Researcher: The target is an Arm DNA-binding domain-containing protein from Rhodobacterales.

Target sequence: MPVLSDAKVRALKPKEKPYKQADFDGLFLLVNPGGSKLWRCKYRWMGKEKLLSFGKYPDLSLKQARAQRDDARKLLAEPQFPSRPPWLC

Starting minibinder: SRAEEVRRMYKRILRRYEDEPYALRALAEFLIDQYNETFDDDLKEVYEEVLIEVDNRIDELEKEQQ

Co-folded model of the target and the binder:
Amino acid sequence: MPVLSDAKVRALKPKEKPYKQADFDGLFLLVNPGGSKLWRCKYRWMGKEKLLSFGKYPDLSLKQARAQRDDARKLLAEPQFPSRPPWLC
Amino acid sequence: SRAEEVRRMYKRILRRYEDEPYALRALAEFLIDQYNETFDDDLKEVYEEVLIEVDNRIDELEKEQQ
Repeated sequence: MPVLSDAKVRALKPKEKPYKQADFDGLFLLVNPGGSKLWRCKYRWMGKEKLLSFGKYPDLSLKQARAQRDDARKLLAEPQFPSRPPWLC
Repeated sequence: SRAEEVRRMYKRILRRYEDEPYALRALAEFLIDQYNETFDDDLKEVYEEVLIEVDNRIDELEKEQQ
């Protein structure tokens, strides 16, 4: 299955409406009509679906967005957390 | 419905602060928090919908500053 690549992310163009382009493991890029490309991630934590915002492309590259997604997933594998995930600090 | 009332409320808030980038950023963070606190899928859809609109408005304001 195709996933995002640097070339694809760079080539994505704004449309009349916002749209999402999925990578894998919950990471996706939100492309807004104004031209911004926002890294977002959906995952389940303690039985709840959570939404994370990592930042904008190209300030945050695909590799960096995947790293932040992986860091978030590692924290999901650890027992007993405070109410605020550490990556929000 | 409850979801429709919430949508109208947040769209009014977005409109009230549409030229205030600091307030819009705070609203975006608040909408993410609301999304993360509810189990109601209809409310989650509303929060994400408005969040996307807030993000787009921030984009417009940032372009005016550049």

Modeller: None of these binders has been made or tested, and their structures and binding effects are all computed predictions.

Researcher: The first mutant is E29K, in the binder's second helix, where the glutamate has no lasting contact with the target. Estimate whether it improves, impairs or maintains binding.

Modeller: It is predicted to improve binding. The lysine makes no lasting contact either, so the contacts don't explain the gain. This mutant becomes the parent, the design that later swaps are made on and compared with.

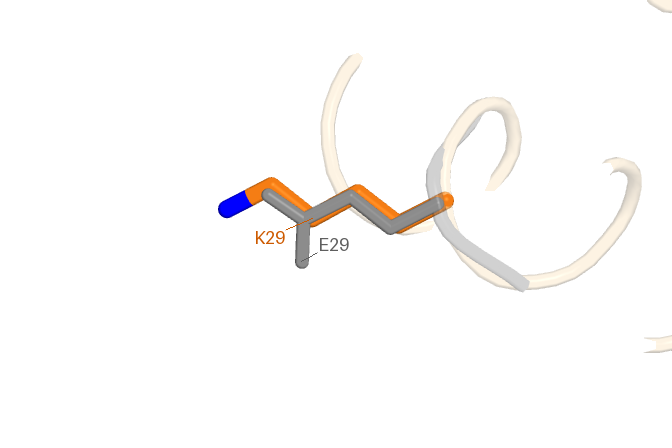
E29K, with no target residue near enough to draw; close-ups show the old side chain in gray, the new one in orange and target residues in blue. In every panel, a dashed line is a polar contact in that particular model; the text follows the consensus of the predictions, so the two can differ.

Researcher: Binder F39, in the loop between the second and third helices, rests against target K48. Would F39N hurt predicted binding?

Modeller: No, likely no real effect. Asparagine still rests against K48, and binder N36 picks up a contact with target W87. The aromatic ring seems dispensable. The parent keeps F39.

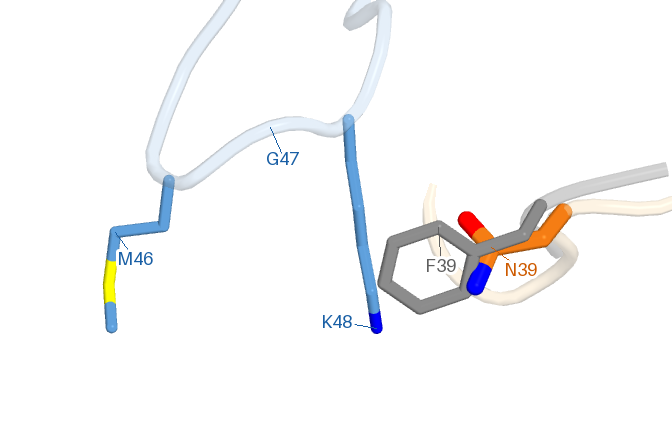
F39N beside target M46, G47 and K48.

Researcher: Binder D55, in the third helix, lies against target L38 and forms a salt bridge with target R40. Weaker or stronger in the model: the binder with D55T?

Modeller: Much weaker, by prediction, and the binder can no longer be placed reliably on the target. Threonine has no charge to pair with R40, and its branched side chain suits a helix poorly; either could contribute. The swap is dropped.

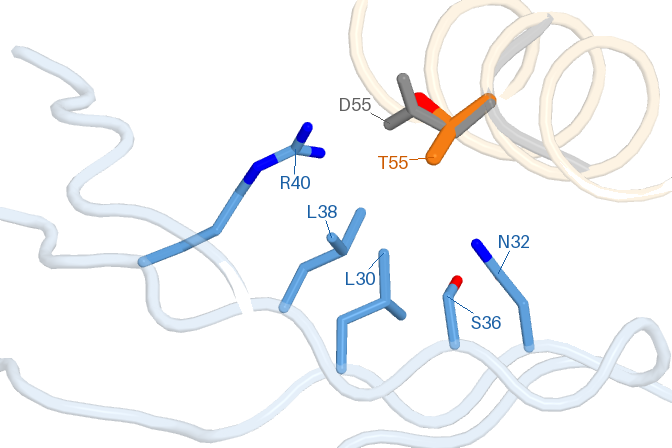
D55T laid onto the parent's pose, with target L30, N32, S36, L38 and R40.

Researcher: Back to binder F39 and its contact with target K48. Describe the predicted binding consequence of F39D.

Modeller: None. Aspartate keeps the contact and adds a salt bridge to K48, while binder K63 settles against target G34. An exposed ion pair may gain little over leaving both charges in water. The parent stays as it is.

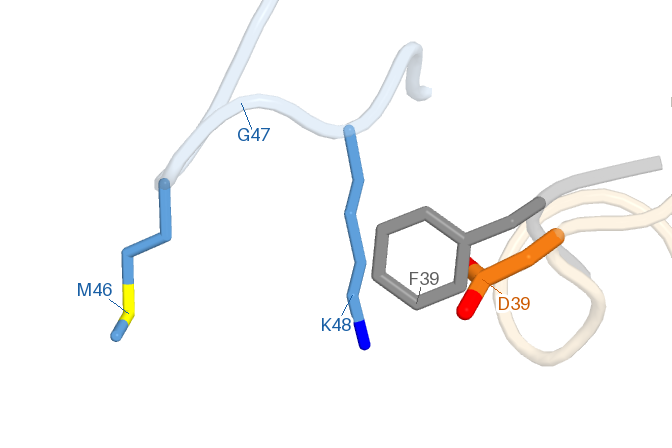
F39D beside target M46, G47 and K48.

Researcher: Binder L51, in the third helix, leans on target R40. Does L51N cost us anything in predicted binding?

Modeller: No, it brings a large predicted gain. Asparagine hydrogen-bonds to R40, which leucine could only lie against. The arginine's charged tip probably prefers a polar partner to a greasy one, and this partner sits one helical turn from binder D55. The new parent carries E29K/L51N.

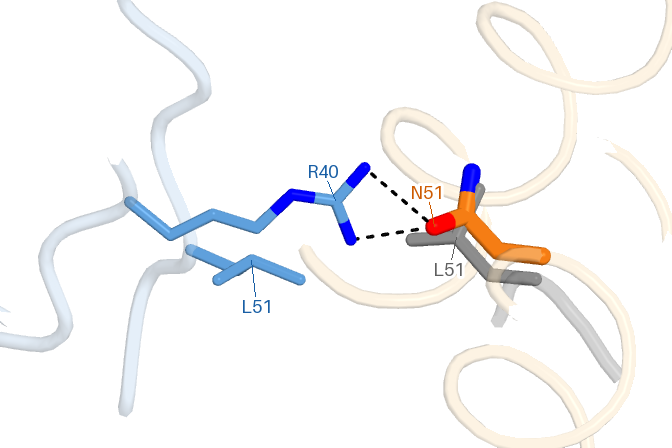
Binder L51N with target R40 and the target's own L51.

Researcher: In this parent, binder F39 still touches target K48. Estimate whether F39D improves, impairs or maintains binding here.

Modeller: It likely maintains it. Aspartate again lies against K48 and forms the salt bridge, with no clear predicted benefit, so the parent is unchanged.

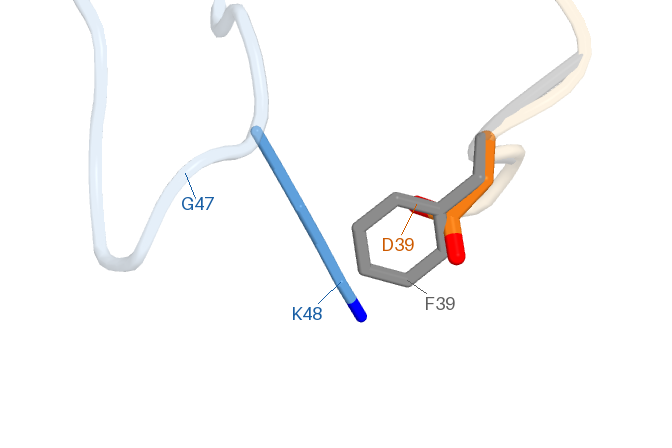
F39D beside target G47 and K48.

Researcher: Take F39D/D59Y. Binder F39 touches target K48. Binder D59, in the third helix, sits against target G34 and S36, hydrogen-bonding to both the side chain and backbone of S36. Would the pair hurt predicted binding?

Modeller: No, it should help, actually. D39 makes its salt bridge to K48. Y59 gives up the hydrogen bonds but lies across target G34, G35 and S36, and binder N56 gains a contact with target N32. Because F39D alone changes little on this same parent, the tyrosine is the likely source of the gain. Glycines leave the backbone exposed, which may suit a flat ring. Both swaps join the parent.

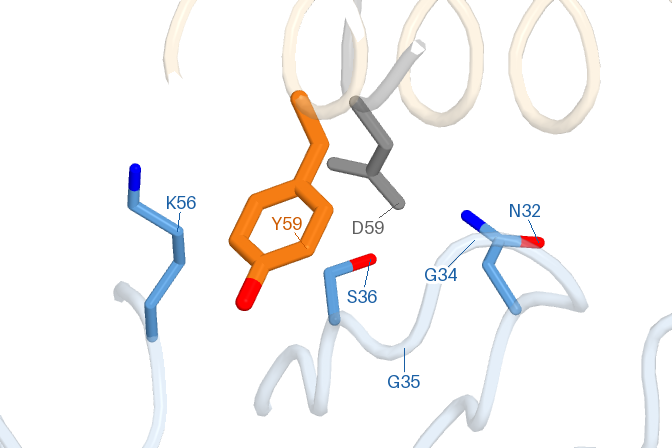
The D59Y swap of F39D/D59Y, with target N32, G34, G35, S36 and K56.

Researcher: Binder D55 still touches target L38 and pairs with R40, now with binder N51 alongside. Weaker or stronger in the model: this parent with D55T?

Modeller: Far weaker, the prediction says, again with no dependable bound position. The hydrogen bond from N51 apparently cannot stand in for the aspartate. D55 stays.

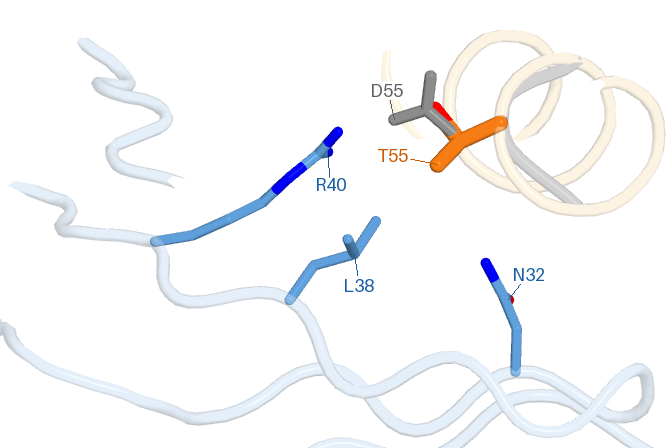
D55T overlaid on the parent's pose, with target N32, L38 and R40.

Researcher: Consider D19N/D55T. Binder D19 is in a loop with no regular target contact, while D55 meets target L38 and R40. What is the predicted consequence for binding?

Modeller: Decline. It is a steep one, and the model cannot settle on a complex. D55T alone does the same to this parent, so it is enough to explain the result, and D19N offers no rescue. Neither is kept.

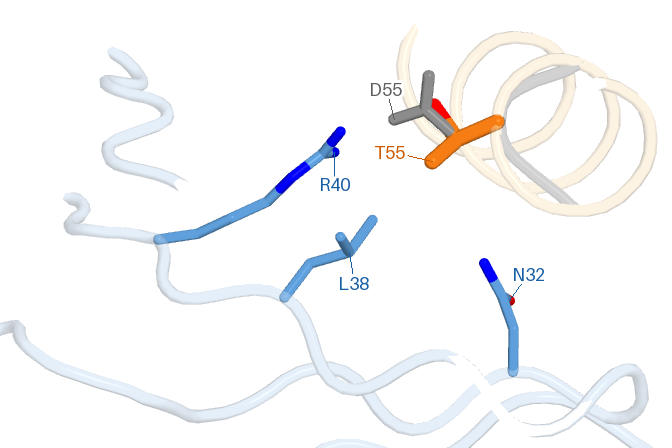
The D55T swap of D19N/D55T, laid onto the parent's pose near target N32, L38 and R40.

Researcher: Both swaps in E48D/I52E are in the binder's third helix. E48 forms salt bridges with target K20 and K42, and I52 nestles against target P18 and L30. Does the pair cost us any predicted binding?

Modeller: Yes, a great deal is predicted to be lost. D48 keeps the bridge to K20 but loses K42. E52 still touches P18 and L30 and makes its own bridge to K20. Aspartate may be too short to span the lysines, and glutamate puts a charge against a nonpolar patch. The swaps come together, so their shares of the loss are unknown. Both are dropped.

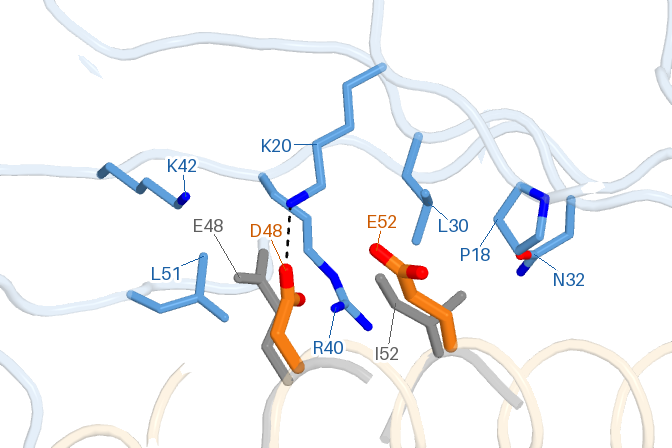
E48D/I52E with target P18, K20, L30, N32, R40, K42 and L51.

Researcher: Next is I13L/E49D, in the binder's first and third helices. Neither original residue holds a contact with the target. Estimate the effect on binding.

Modeller: Binding is likely maintained. Neither replacement engages the target, and each keeps its chemical character, hydrophobic or acidic, which may be why little changes. The parent stands.

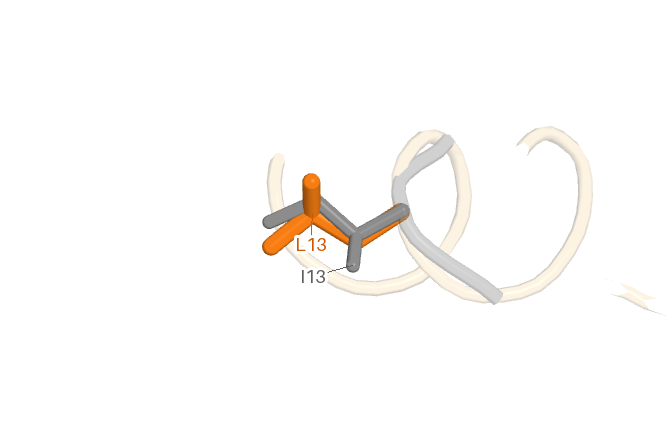
The I13L swap of I13L/E49D, with no target residue close enough to show.

Researcher: Binder T38, in the loop just before D39, has no persistent target contact. Would T38S hurt predicted binding?

Modeller: No, there should be no real effect. Serine makes no lasting contact either. Binder D39 stops resting against target K48, which suggests that this bit of packing matters little. We keep T38.

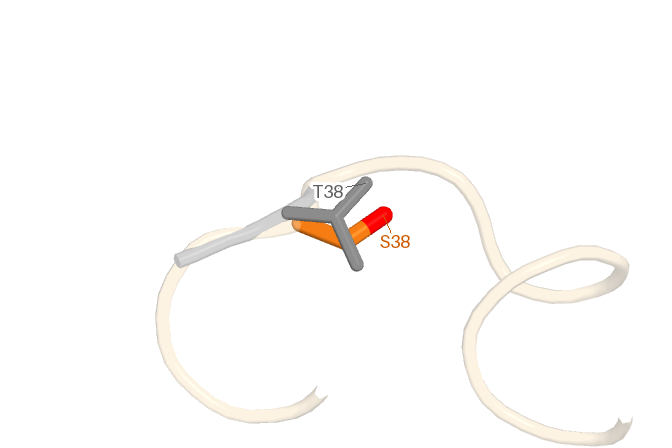
T38S, with no target residue within drawing range.

Researcher: In E37D/D55L, binder E37 is in the second helix without a steady partner on the target, and D55 is the residue on target L38 and R40. Weaker or stronger in the model?

Modeller: Much weaker in the prediction, with no trustworthy placement of the binder. Leucine suits helices and could in principle nestle against L38, but it cannot pair with R40. That fits the threonine results, although E37D may also play a part. Neither swap goes forward.

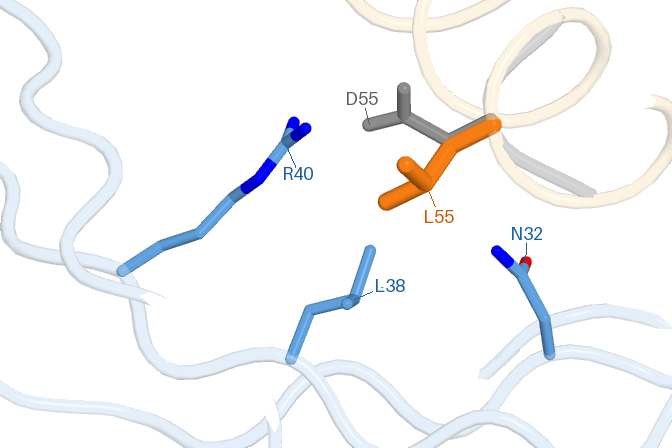
The D55L swap of E37D/D55L, laid onto the parent's pose near target N32, L38 and R40.

Researcher: Now K44E/D55N. Binder K44, in the third helix, hydrogen-bonds to the backbone of target E49, and D55 has its contacts with target L38 and R40. A verdict on the predicted binding consequence?

Modeller: Decline. The drop is large, and the binding position is again uncertain. Asparagine has nearly aspartate's shape without its charge, which points to the salt bridge. But glutamate at 44 cannot donate lysine's hydrogen bond and could be repelled by target E49, so this mutant doesn't isolate the cause. The parent is retained.

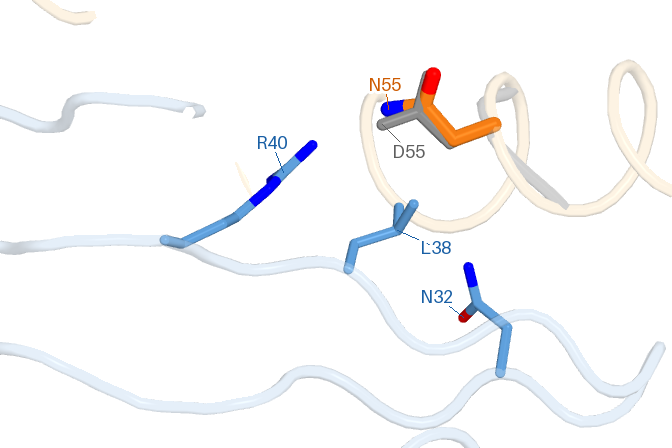
The D55N swap of K44E/D55N, overlaid on the parent's pose with target N32, L38 and R40.

Researcher: Binder Y10, in the first helix, makes no sustained contact with the target. Does Y10M cost us anything in predicted binding?

Modeller: No cost; binding is expected to hold. Methionine doesn't engage the target either, so the position seems to lie outside the interface. With nothing gained, Y10 stays.

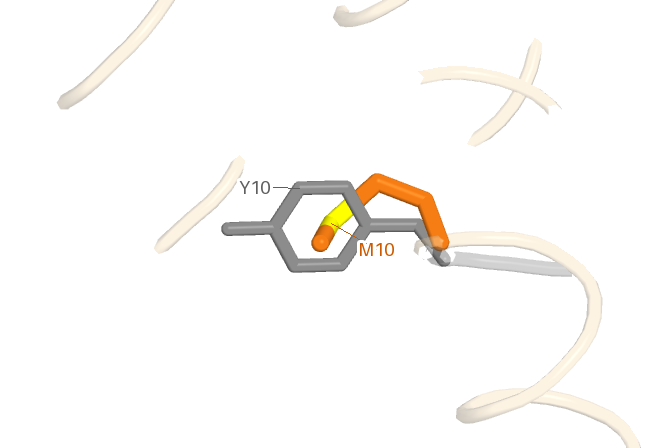
Y10M, with no target residue nearby to draw.

Researcher: Take N56G/Y59L, in the binder's third helix. N56 touches target N32 and hydrogen-bonds to the backbone of G34, while Y59 covers target G34, G35 and S36. Estimate whether binding improves, suffers or holds.

Modeller: It likely suffers badly. G56 only grazes N32 and loses the hydrogen bond. L59 touches S36 and L38 but leaves the target's glycines, and binder D39 no longer rests against target K48. Losing the hold on the glycine loop is a plausible cause, and glycine may also loosen the binder's helix. Neither swap can be blamed alone, and neither is kept.

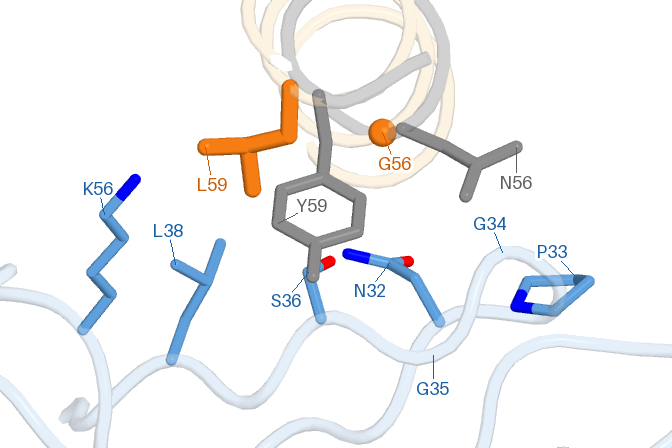
N56G/Y59L with target N32, P33, G34, G35, S36, L38 and K56.

Researcher: In I32L/N56G, binder I32, in the second helix, only brushes target R40, L51 and S53, and N56 has its contacts with target N32 and G34. Would this hurt predicted binding?

Modeller: Yes, it's predicted to hurt a lot. Binder L32 and E48 now both lie against target L51, but G56 again loses the bond to G34 and hardly reaches N32. N56G is common to this mutant and the previous one, making it the leading suspect, though it never appears alone. The parent is unchanged.

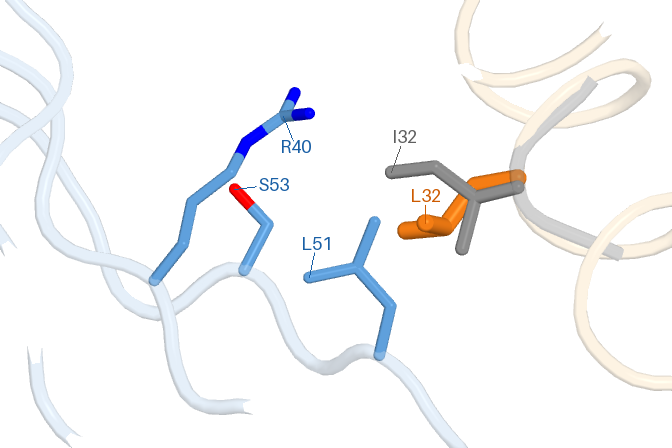
The I32L swap of I32L/N56G, with target R40, L51 and S53.

Researcher: Which design comes out best overall?

Modeller: The parent carrying E29K/F39D/L51N/D59Y. Its predicted binding is far better than the starting design's, and its interface is modelled with confidence.

Final sequence: SRAEEVRRMYKRILRRYEDEPYALRALAKFLIDQYNETDDDDLKEVYEEVNIEVDNRIYELEKEQQ

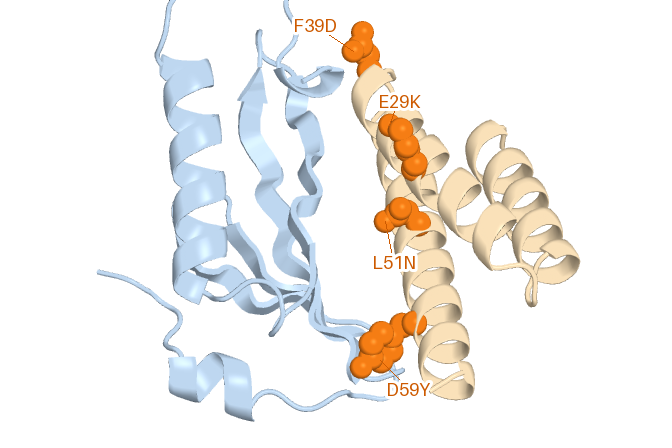
The final complex, with the target in pale blue, the binder in pale orange and the side chains that differ from the start as orange spheres.

Researcher: What does this target want from a binder?

Modeller: The predictions favor a helix that gives target R40 polar partners: aspartate at binder 55 for a salt bridge and asparagine at 51 for a hydrogen bond. Along that helix, they favor glutamate at 48 to reach target K20 and K42, hydrophobic isoleucine at 52 on P18 and L30, asparagine at 56 for the G34 backbone, and tyrosine at 59 across G34 to S36. The evidence for those last four positions comes from paired swaps.

Binder Y35, N36 and K44 hold the target strand from E49 to L51, and binder E62 pairs with target K56, though none is varied alone. Binder 39 tolerates phenylalanine, asparagine or aspartate, and lysine is favored at 29 for reasons the contacts don't reveal.

Above all, the predictions argue against replacing D55 with an uncharged residue. They also disfavor glycine at 56 in both combinations tried, and shortening E48 while putting a charge at 52.